The target, a bacterial pyridoxamine 5'-phosphate oxidase N-terminal domain-containing protein: MPKDILEFIQQNPICTFATTETDQPHVRAFLSNIINNKIYFTSSTYKNVGKQILQNPKVELCYLNSDFSKMLRITTTIIVVDDKKIKQDFIDEREYLKDFLADDPSFLLLTLSHSKARFWSLGNNMKESEIKEVLF

The starting design, an 83-residue minibinder: GSEESFSADLLETEEDYKVLGKAAKDFLQGDAKEELEELMENFDYDDPESRRALGEFLEGVFNVFKDQVDVKETLRIRRRRRR

Structure prediction before any mutation:
Amino acid sequence: MPKDILEFIQQNPICTFATTETDQPHVRAFLSNIINNKIYFTSSTYKNVGKQILQNPKVELCYLNSDFSKMLRITTTIIVVDDKKIKQDFIDEREYLKDFLADDPSFLLLTLSHSKARFWSLGNNMKESEIKEVLF
Amino acid sequence: GSEESFSADLLETEEDYKVLGKAAKDFLQGDAKEELEELMENFDYDDPESRRALGEFLEGVFNVFKDQVDVKETLRIRRRRRR
Repeated sequence: MPKDILEFIQQNPICTFATTETDQPHVRAFLSNIINNKIYFTSSTYKNVGKQILQNPKVELCYLNSDFSKMLRITTTIIVVDDKKIKQDFIDEREYLKDFLADDPSFLLLTLSHSKARFWSLGNNMKESEIKEVLF
Repeated sequence: GSEESFSADLLETEEDYKVLGKAAKDFLQGDAKEELEELMENFDYDDPESRRALGEFLEGVFNVFKDQVDVKETLRIRRRRRR
């Protein structure tokens, strides 16, 4: 993941996370977790968002900084992390998760694949067609 | 099915508040995190107003992030370990 994308997400880790249920879009707030230059999210197979991702893994993320002067949008395909060591290490480092086991079948650890990212900033009047995409 | 809201009524012990207070810190930055830290530092389980203040704060946090956190399951696991 490019350094400027990593830094923006570290400074603004809460995103709007968009999913699709058939042809109905859904959005909610998601906390991003960054480990070894990768973005992770947690959820569960019992949550509507978890069911939506498992049915259609194509999602979009939107990050805003606090004064709304800069925005990062990421279009991506979500993949489920199945590596037990990675899942357990993730769980052990987070207070909201540390009591769970990596092999709990309802626990979803999610990351990005085939990501396309775009920045917008308030101080430039860029047309959408002129915005450069970064692949990662 | 519909996703359940978190209610502070689920908090039965001082440890329940402290467990969820620590978990809520993972979701907060800046002024909101400092407010939670102050509520936890000054928390008095025997004072109903202290319980209400921290409980309402936790309701706000966990209802925003209910797609990433299962509060009932967290409390169930912690209470089971205490037994």

The site combined target strand residues (I14, R28 to L31 and S43) with a patch at K47 to V49 and a loop running from E95 to F100. The binder's helix 3 lay against the strands, where its D67 formed a salt bridge with the target's R28. Binder helix 1 met the target's E95 and Y96, and helix 4 met D99 and F100. All structures and effects on binding described here are a model's predictions, plausible but never measured.

## Design 1: T74N and R78Y

Both changes were in binder helix 4. T74 had only grazed the target's Y96, D99 and F100, while R78 had formed a salt bridge with D99, close to the like-charged K98. Predicted binding was essentially unchanged, and the starting design stayed. N74 hydrogen-bonded to the target's Y96 backbone, and Y78 found no lasting partner. A gain may have offset a loss, or neither contact may have mattered much.

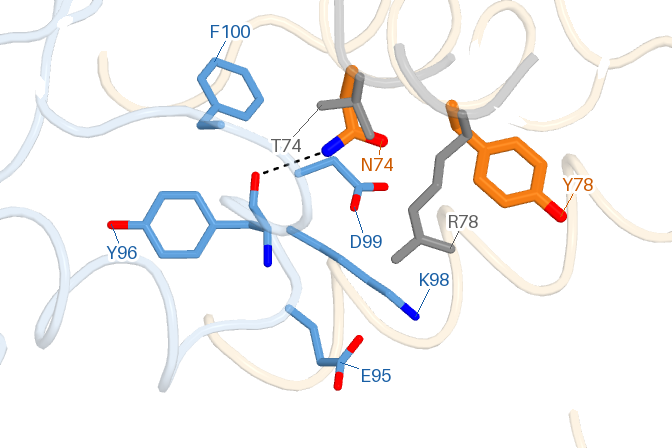
T74N and R78Y near the target's Y96, D99 and F100, with old side chains in gray, new ones in orange and target residues in blue. Throughout, dashed lines are the polar contacts of just the one model drawn; a bond that most other predictions lack is treated as absent in the text.

## Design 2: E3D and R78K

The binder's E3, in the N-terminal loop, had rested on the target's N48 and hydrogen-bonded to its backbone. It was shortened to aspartate, while R78, the partner of the target's D99, became lysine. The design ranked level with the start and was not kept. D3 added a hydrogen bond to the N48 side chain, and K78 retained the salt bridge. Both changes conserved charge, which probably explains the lack of effect.

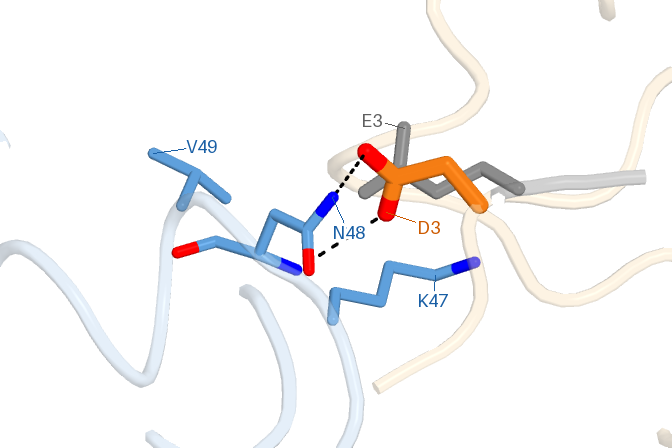
E3D beside the target's K47, N48 and V49.

## Design 3: E73K

This change reversed the charge of a helix 4 residue that had packed against the target's F100. Predicted binding improved, making this the best design so far. K73 still lay against F100, but also formed a salt bridge with the target's D104 and a hydrogen bond with S106. Lysine likely suits this spot because its hydrocarbon stem can cover the ring while its positive tip reaches an acid that glutamate would repel.

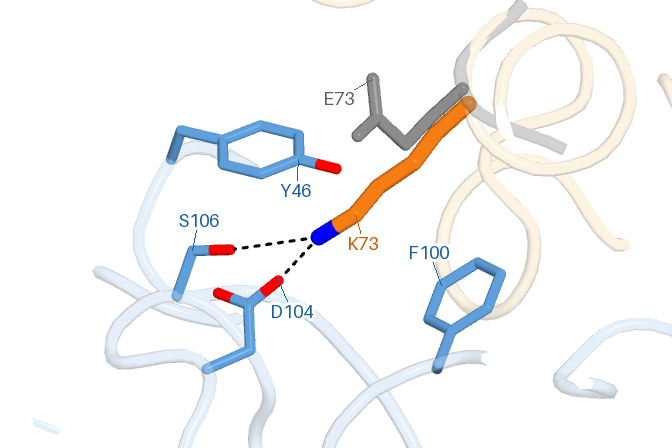
E73K with the target's Y46, F100, D104 and S106.

## Design 4: R81E

Further along helix 4, R81 had leaned on the target's D99 and formed a salt bridge with it. Reversing this charge ranked worse, and the change was dropped. E81 placed a negative charge near D99, and the binder's T74 and I77 lost contact with the target's Y96 and F100, respectively. Repulsion between the two acids may have unsettled the helix against the loop.

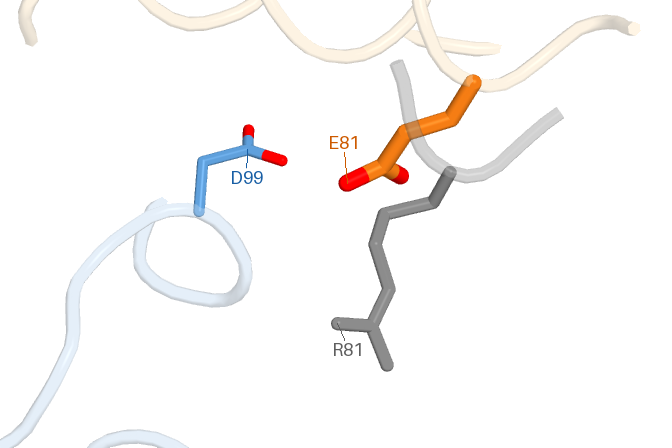
R81E next to the target's D99.

## Design 5: S2A and F65M

The binder's S2, in the N-terminal loop, had hydrogen-bonded to the backbone of the target's Y46, and F65 in helix 3 had packed against I14 and A29. Together the changes are expected to reduce affinity greatly, so neither was kept. A2 had no stable contact, and M65 lay along the target's A29, F30 and L31, no longer reaching I14. A flexible methionine may fill this hydrophobic patch less well than a ring, though the lost hydrogen bond could share the blame.

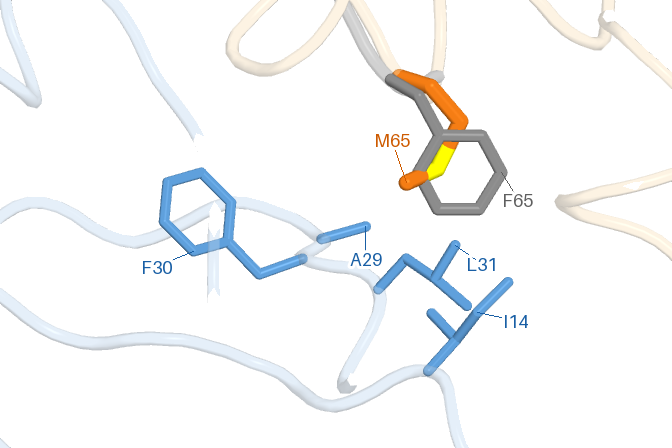
F65M among the target's I14, A29, F30 and L31.

## Design 6: I77R

I77, in binder helix 4, had packed against the target's D99 and F100. With arginine there, the design ranked far worse and was discarded. R77 still touched D99 and hydrogen-bonded to its backbone, but formed no salt bridge and lost F100. Hydrophobic contact with that ring was apparently worth more than the new polar bond.

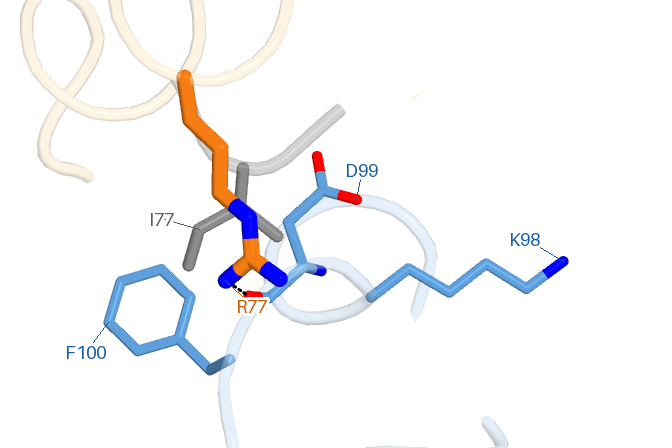
I77R beside the target's K98, D99 and F100.

## Design 7: Q29L and T74I

Two polar binder residues became hydrophobic. Q29, in the loop after helix 1, had rested on the target's P13, and T74 by now touched Y96 and hydrogen-bonded to its backbone. The pair is expected to enhance affinity, and it joined E73K in the best design so far. L29 remained on P13, while I74 gave up the hydrogen bond and packed against both Y96 and F100. Nonpolar side chains plausibly suit these ring surfaces, but the gain cannot be assigned to either change alone.

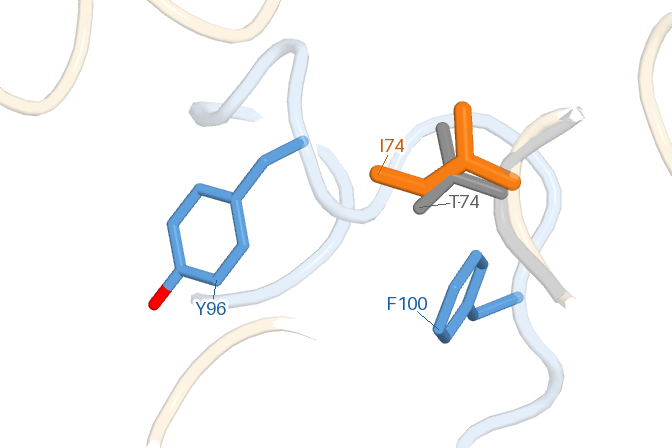
T74I with the target's Y96 and F100.

## Design 8: A23V and K73E

A23, in binder helix 1, had sat against the target's Y96, and K73 had touched F100 while pairing with D104. Predicted binding held about steady, and design 7 remained the best so far. V23 reached the target's E95 as well as Y96, and E73 kept F100 but lost the salt bridge. The binder's R78 also regained its bridge to D99. These contacts alone did not show whether the effects were small or cancelled out.

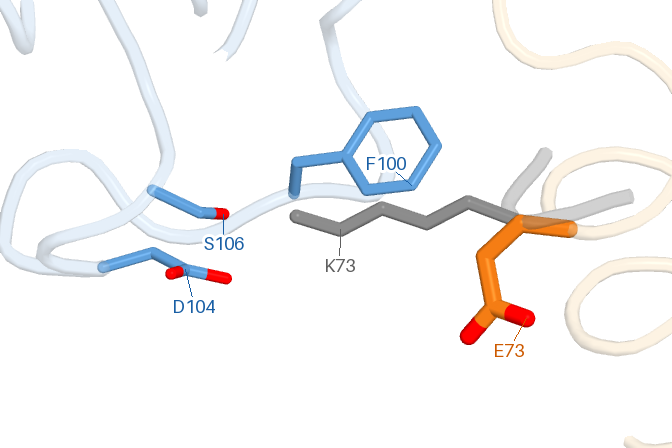
K73E near the target's F100, D104 and S106.

## Design 9: K73E

Here K73, which lay on the target's F100 and paired with D104, returned to glutamate with no other change. The design ranked worse, so lysine stayed. E73 kept only the F100 contact, and the binder's D70 lost a hydrogen bond to the target's Y46. Mirroring design 3, this supported a preference for positive charge near D104, even though R78 again recovered its salt bridge.

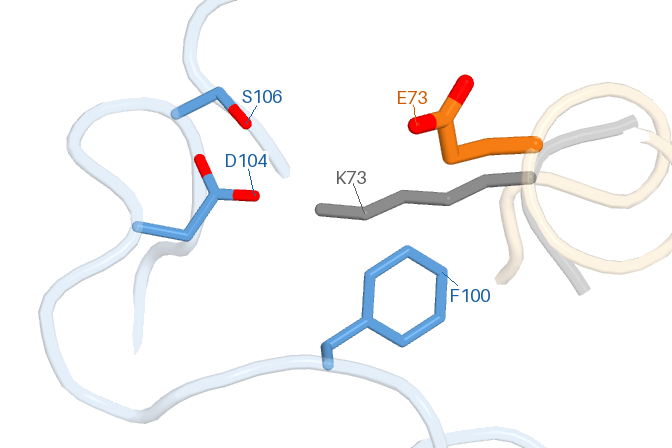
K73E as a single change, with the target's F100, D104 and S106.

## Design 10: D70T and I77L

D70, in the binder loop before helix 4, had packed against the target's Y46 and hydrogen-bonded to it, while I77 had covered D99 and F100. Predicted binding was reduced, and both changes were set aside. T70 bonded to the target's K47 in place of Y46. L77 kept the same partners as isoleucine, but the binder's I74 came off F100. Either the lost Y46 contact or the different branching of leucine could have been responsible.

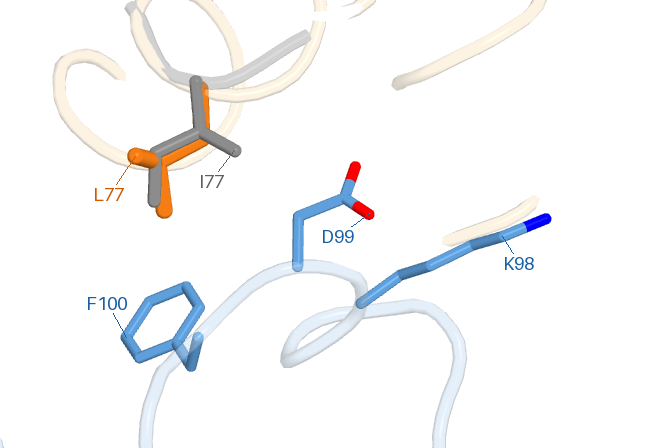
I77L against the target's K98, D99 and F100.

## Design 11: D70F and K73E

An aromatic ring replaced the binder's D70, the partner of the target's Y46, and glutamate replaced K73, the partner of D104 and F100. This combination ranked far worse and was not carried forward. F70 touched the target's S43, S44, K47 and F100, E73 lacked the salt bridge, and the binder's D67 no longer packed against R28. Since K73E alone had cost less, the ring probably added a penalty, perhaps by crowding a largely polar spot.

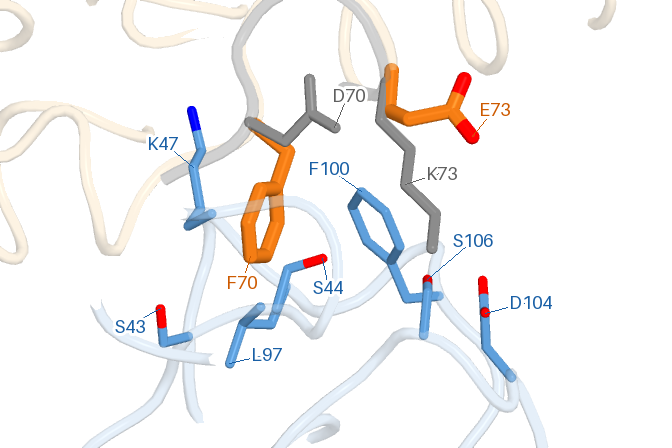
D70F and K73E amid the target's S43, S44, K47, F100 and D104.

## Design 12: A23V

The helix 1 alanine facing the target's Y96 became valine, this time alone. The change is expected to reduce affinity, and alanine was retained. V23 added contact with the target's E95, but the binder's I74 and I77 both lost F100. The extra bulk may have shifted the binder and loosened helix 4. That reading is tentative, because A23V and K73E each ranked worse alone yet were neutral together, which the contacts did not clearly explain.

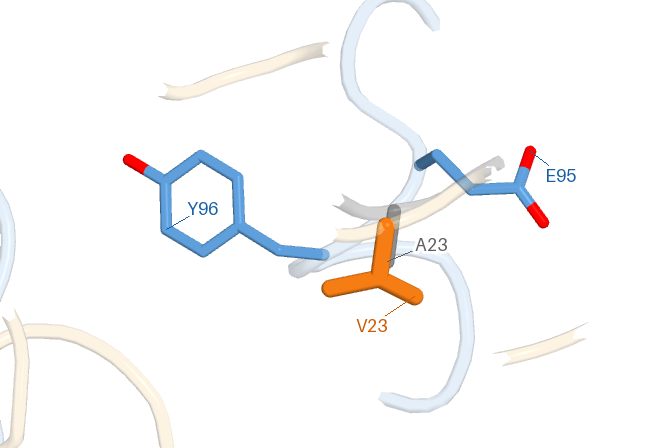
A23V beside the target's E95 and Y96.

## Design 13: G21V

G21, in binder helix 1, had no regular contact with the target. Valine there ranked worse, leaving design 7 in place. V21 did not engage the target either, yet the binder's I74 lost F100 and R81 stopped packing against D99. The effect was presumably indirect, perhaps through the packing of the binder's own helices.

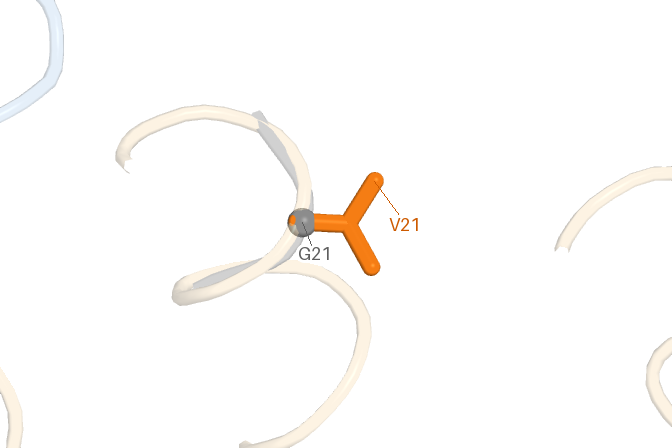
G21V in the binder, with no target residue near enough to be drawn.

## Design 14: R78W and R81L

Both arginines in this stretch of helix 4 became hydrophobic. R78 now only brushed the target's E95, K98 and D99, whereas R81 formed a salt bridge with D99, near K98. Predicted binding fell sharply, and the pair was rejected. W78 made no lasting contact and L81 scarcely reached D99. The binder's K22 and I77 also lost the target's E95 and D99, respectively. Leaving this charged edge without a polar partner at either position may have been the cost.

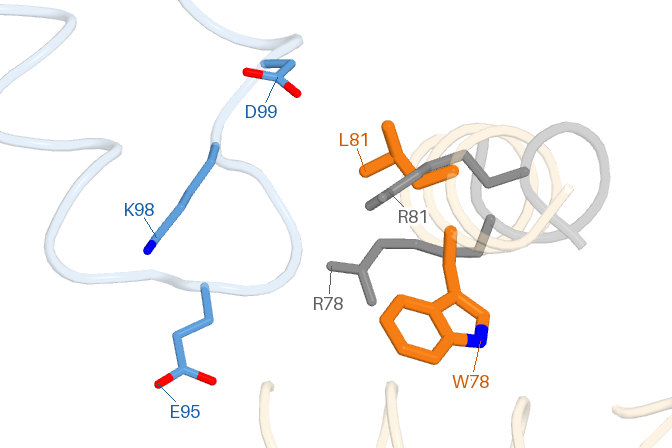
R78W and R81L near the target's E95, K98 and D99.

## Design 15: F65R

F65, in binder helix 3, had packed against the target's I14. Arginine in its place is expected to reduce affinity severely, and phenylalanine stayed. R65 settled on nothing, and the binder's Q68 stopped packing against the target's L31. A charged side chain is likely a poor match for this nonpolar strand surface. As in design 5, a large drop accompanied the loss of the ring from I14.

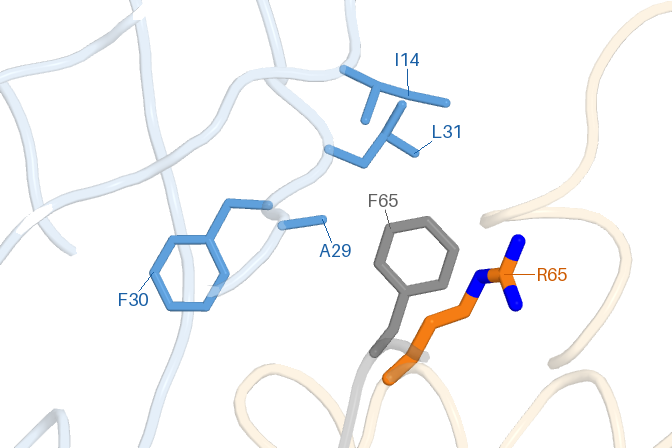
F65R with the target's I14, A29, F30 and L31.

## Design 16: E3Q and D70Y

Two acidic residues in binder loops were replaced: E3, which had held the target's N48, and D70, which had held Y46. The design ranked far worse and was abandoned. The model could not place it on the target with confidence, so no new contacts could be read. An aromatic residue at position 70 had also accompanied the large drop in design 11, making tyrosine a suspect, but E3Q could not be cleared.

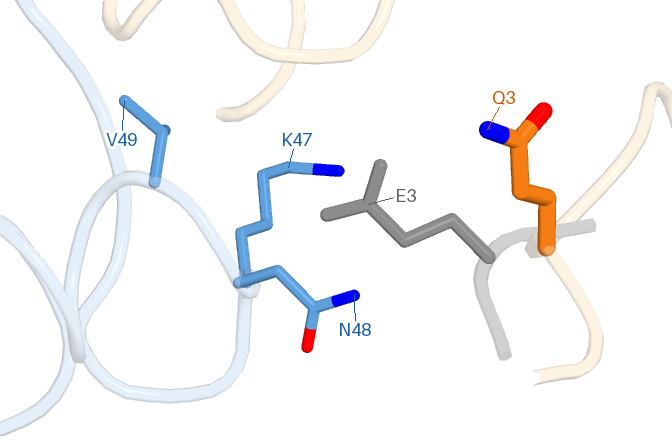
E3Q near the target's K47, N48 and V49, with the variant laid onto the earlier design's pose.

## Design 17: R78Q and R81M

These helix 4 changes removed R78, only loosely touching the target's E95, K98 and D99, and R81, paired with D99 but near the positive K98. Predicted binding improved, and this became the best design so far. Q78 hydrogen-bonded to the target's K98 backbone and to D99, while M81 hardly touched D99. Glutamine may serve this mixed-charge edge by satisfying polar groups without repelling K98. The two changes were not separated, but the R81 salt bridge was evidently dispensable in this combination.

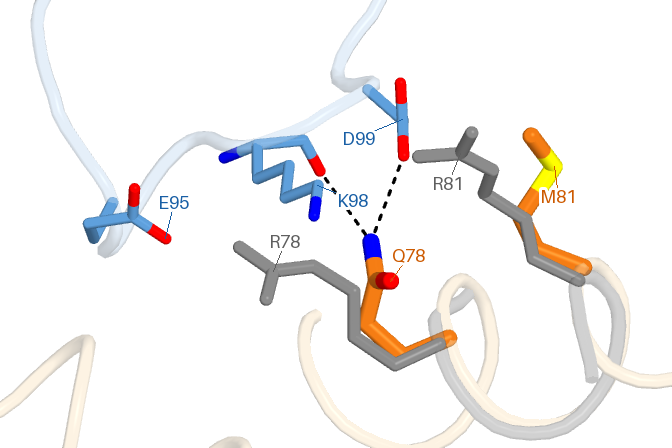
R78Q and R81M beside the target's E95, K98 and D99.

## Design 18: I74A

I74, in binder helix 4, had packed against both Y96 and F100 of the target. Trimmed to alanine, it ranked far worse, and isoleucine was kept. A74 still touched F100 but no longer reached Y96. The larger side chain probably fills the space between the rings, burying surface that a methyl group cannot.

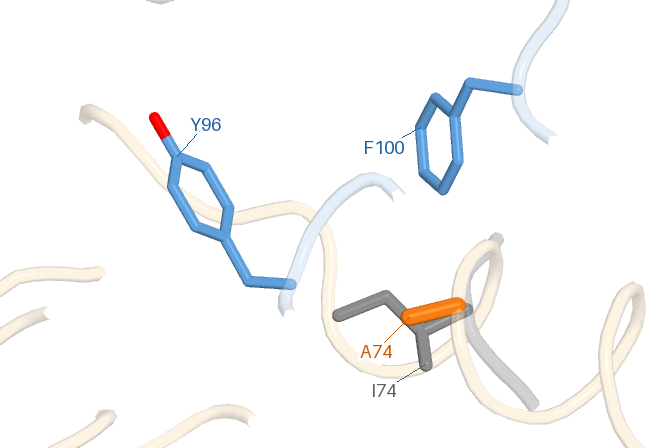
I74A with the target's Y96 and F100.

## What the predictions favor

The best design overall was design 17, carrying Q29L, E73K, T74I, R78Q and R81M. It ranked far better than the start, and its interface was predicted with confidence.

Its sequence: GSEESFSADLLETEEDYKVLGKAAKDFLLGDAKEELEELMENFDYDDPESRRALGEFLEGVFNVFKDQVDVKKILRIQRRMRR

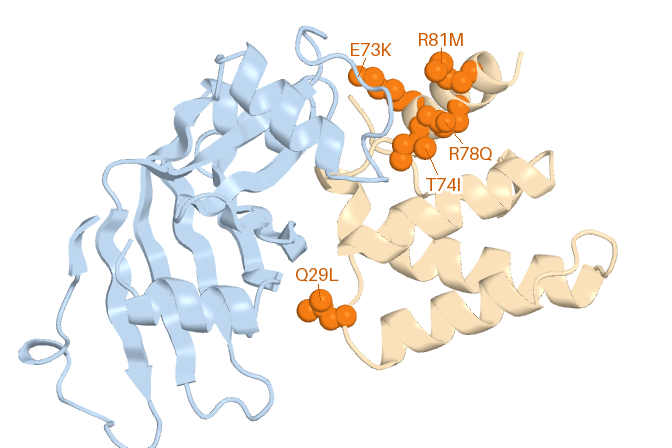
The final complex, with the target in pale blue, the binder in pale orange and the side chains that differ from the start as orange spheres.

The predictions favor hydrophobic packing on two parts of this target. The Y96 and F100 rings suited isoleucine at binder positions 74 and 77, and the strand patch at I14 and L31 suited phenylalanine at 65. Leucine at 29, against the target's P13, also belonged to an improved design.

Around these, the predictions favor lysine at binder position 73 for the target's D104, and glutamine at 78, introduced with methionine at 81, for the K98 and D99 edge. Acidic residues at 3 and 70 are reasonable to retain. The binder's D26, F27, D67 and Q68 contacted the target in both the starting and final designs but were never varied, so their importance remains untested.

The changes to avoid, by the same predictions, are arginine at 65 or 77, alanine at 74, and acids at 73 or 81, which face acids on the target. Aromatic rings at 70 and the W78 and L81 pairing also fared badly. Small residues look safer at 21 and 23, where valine alone reduced predicted binding and loosened the contact of helix 4 with the target's F100.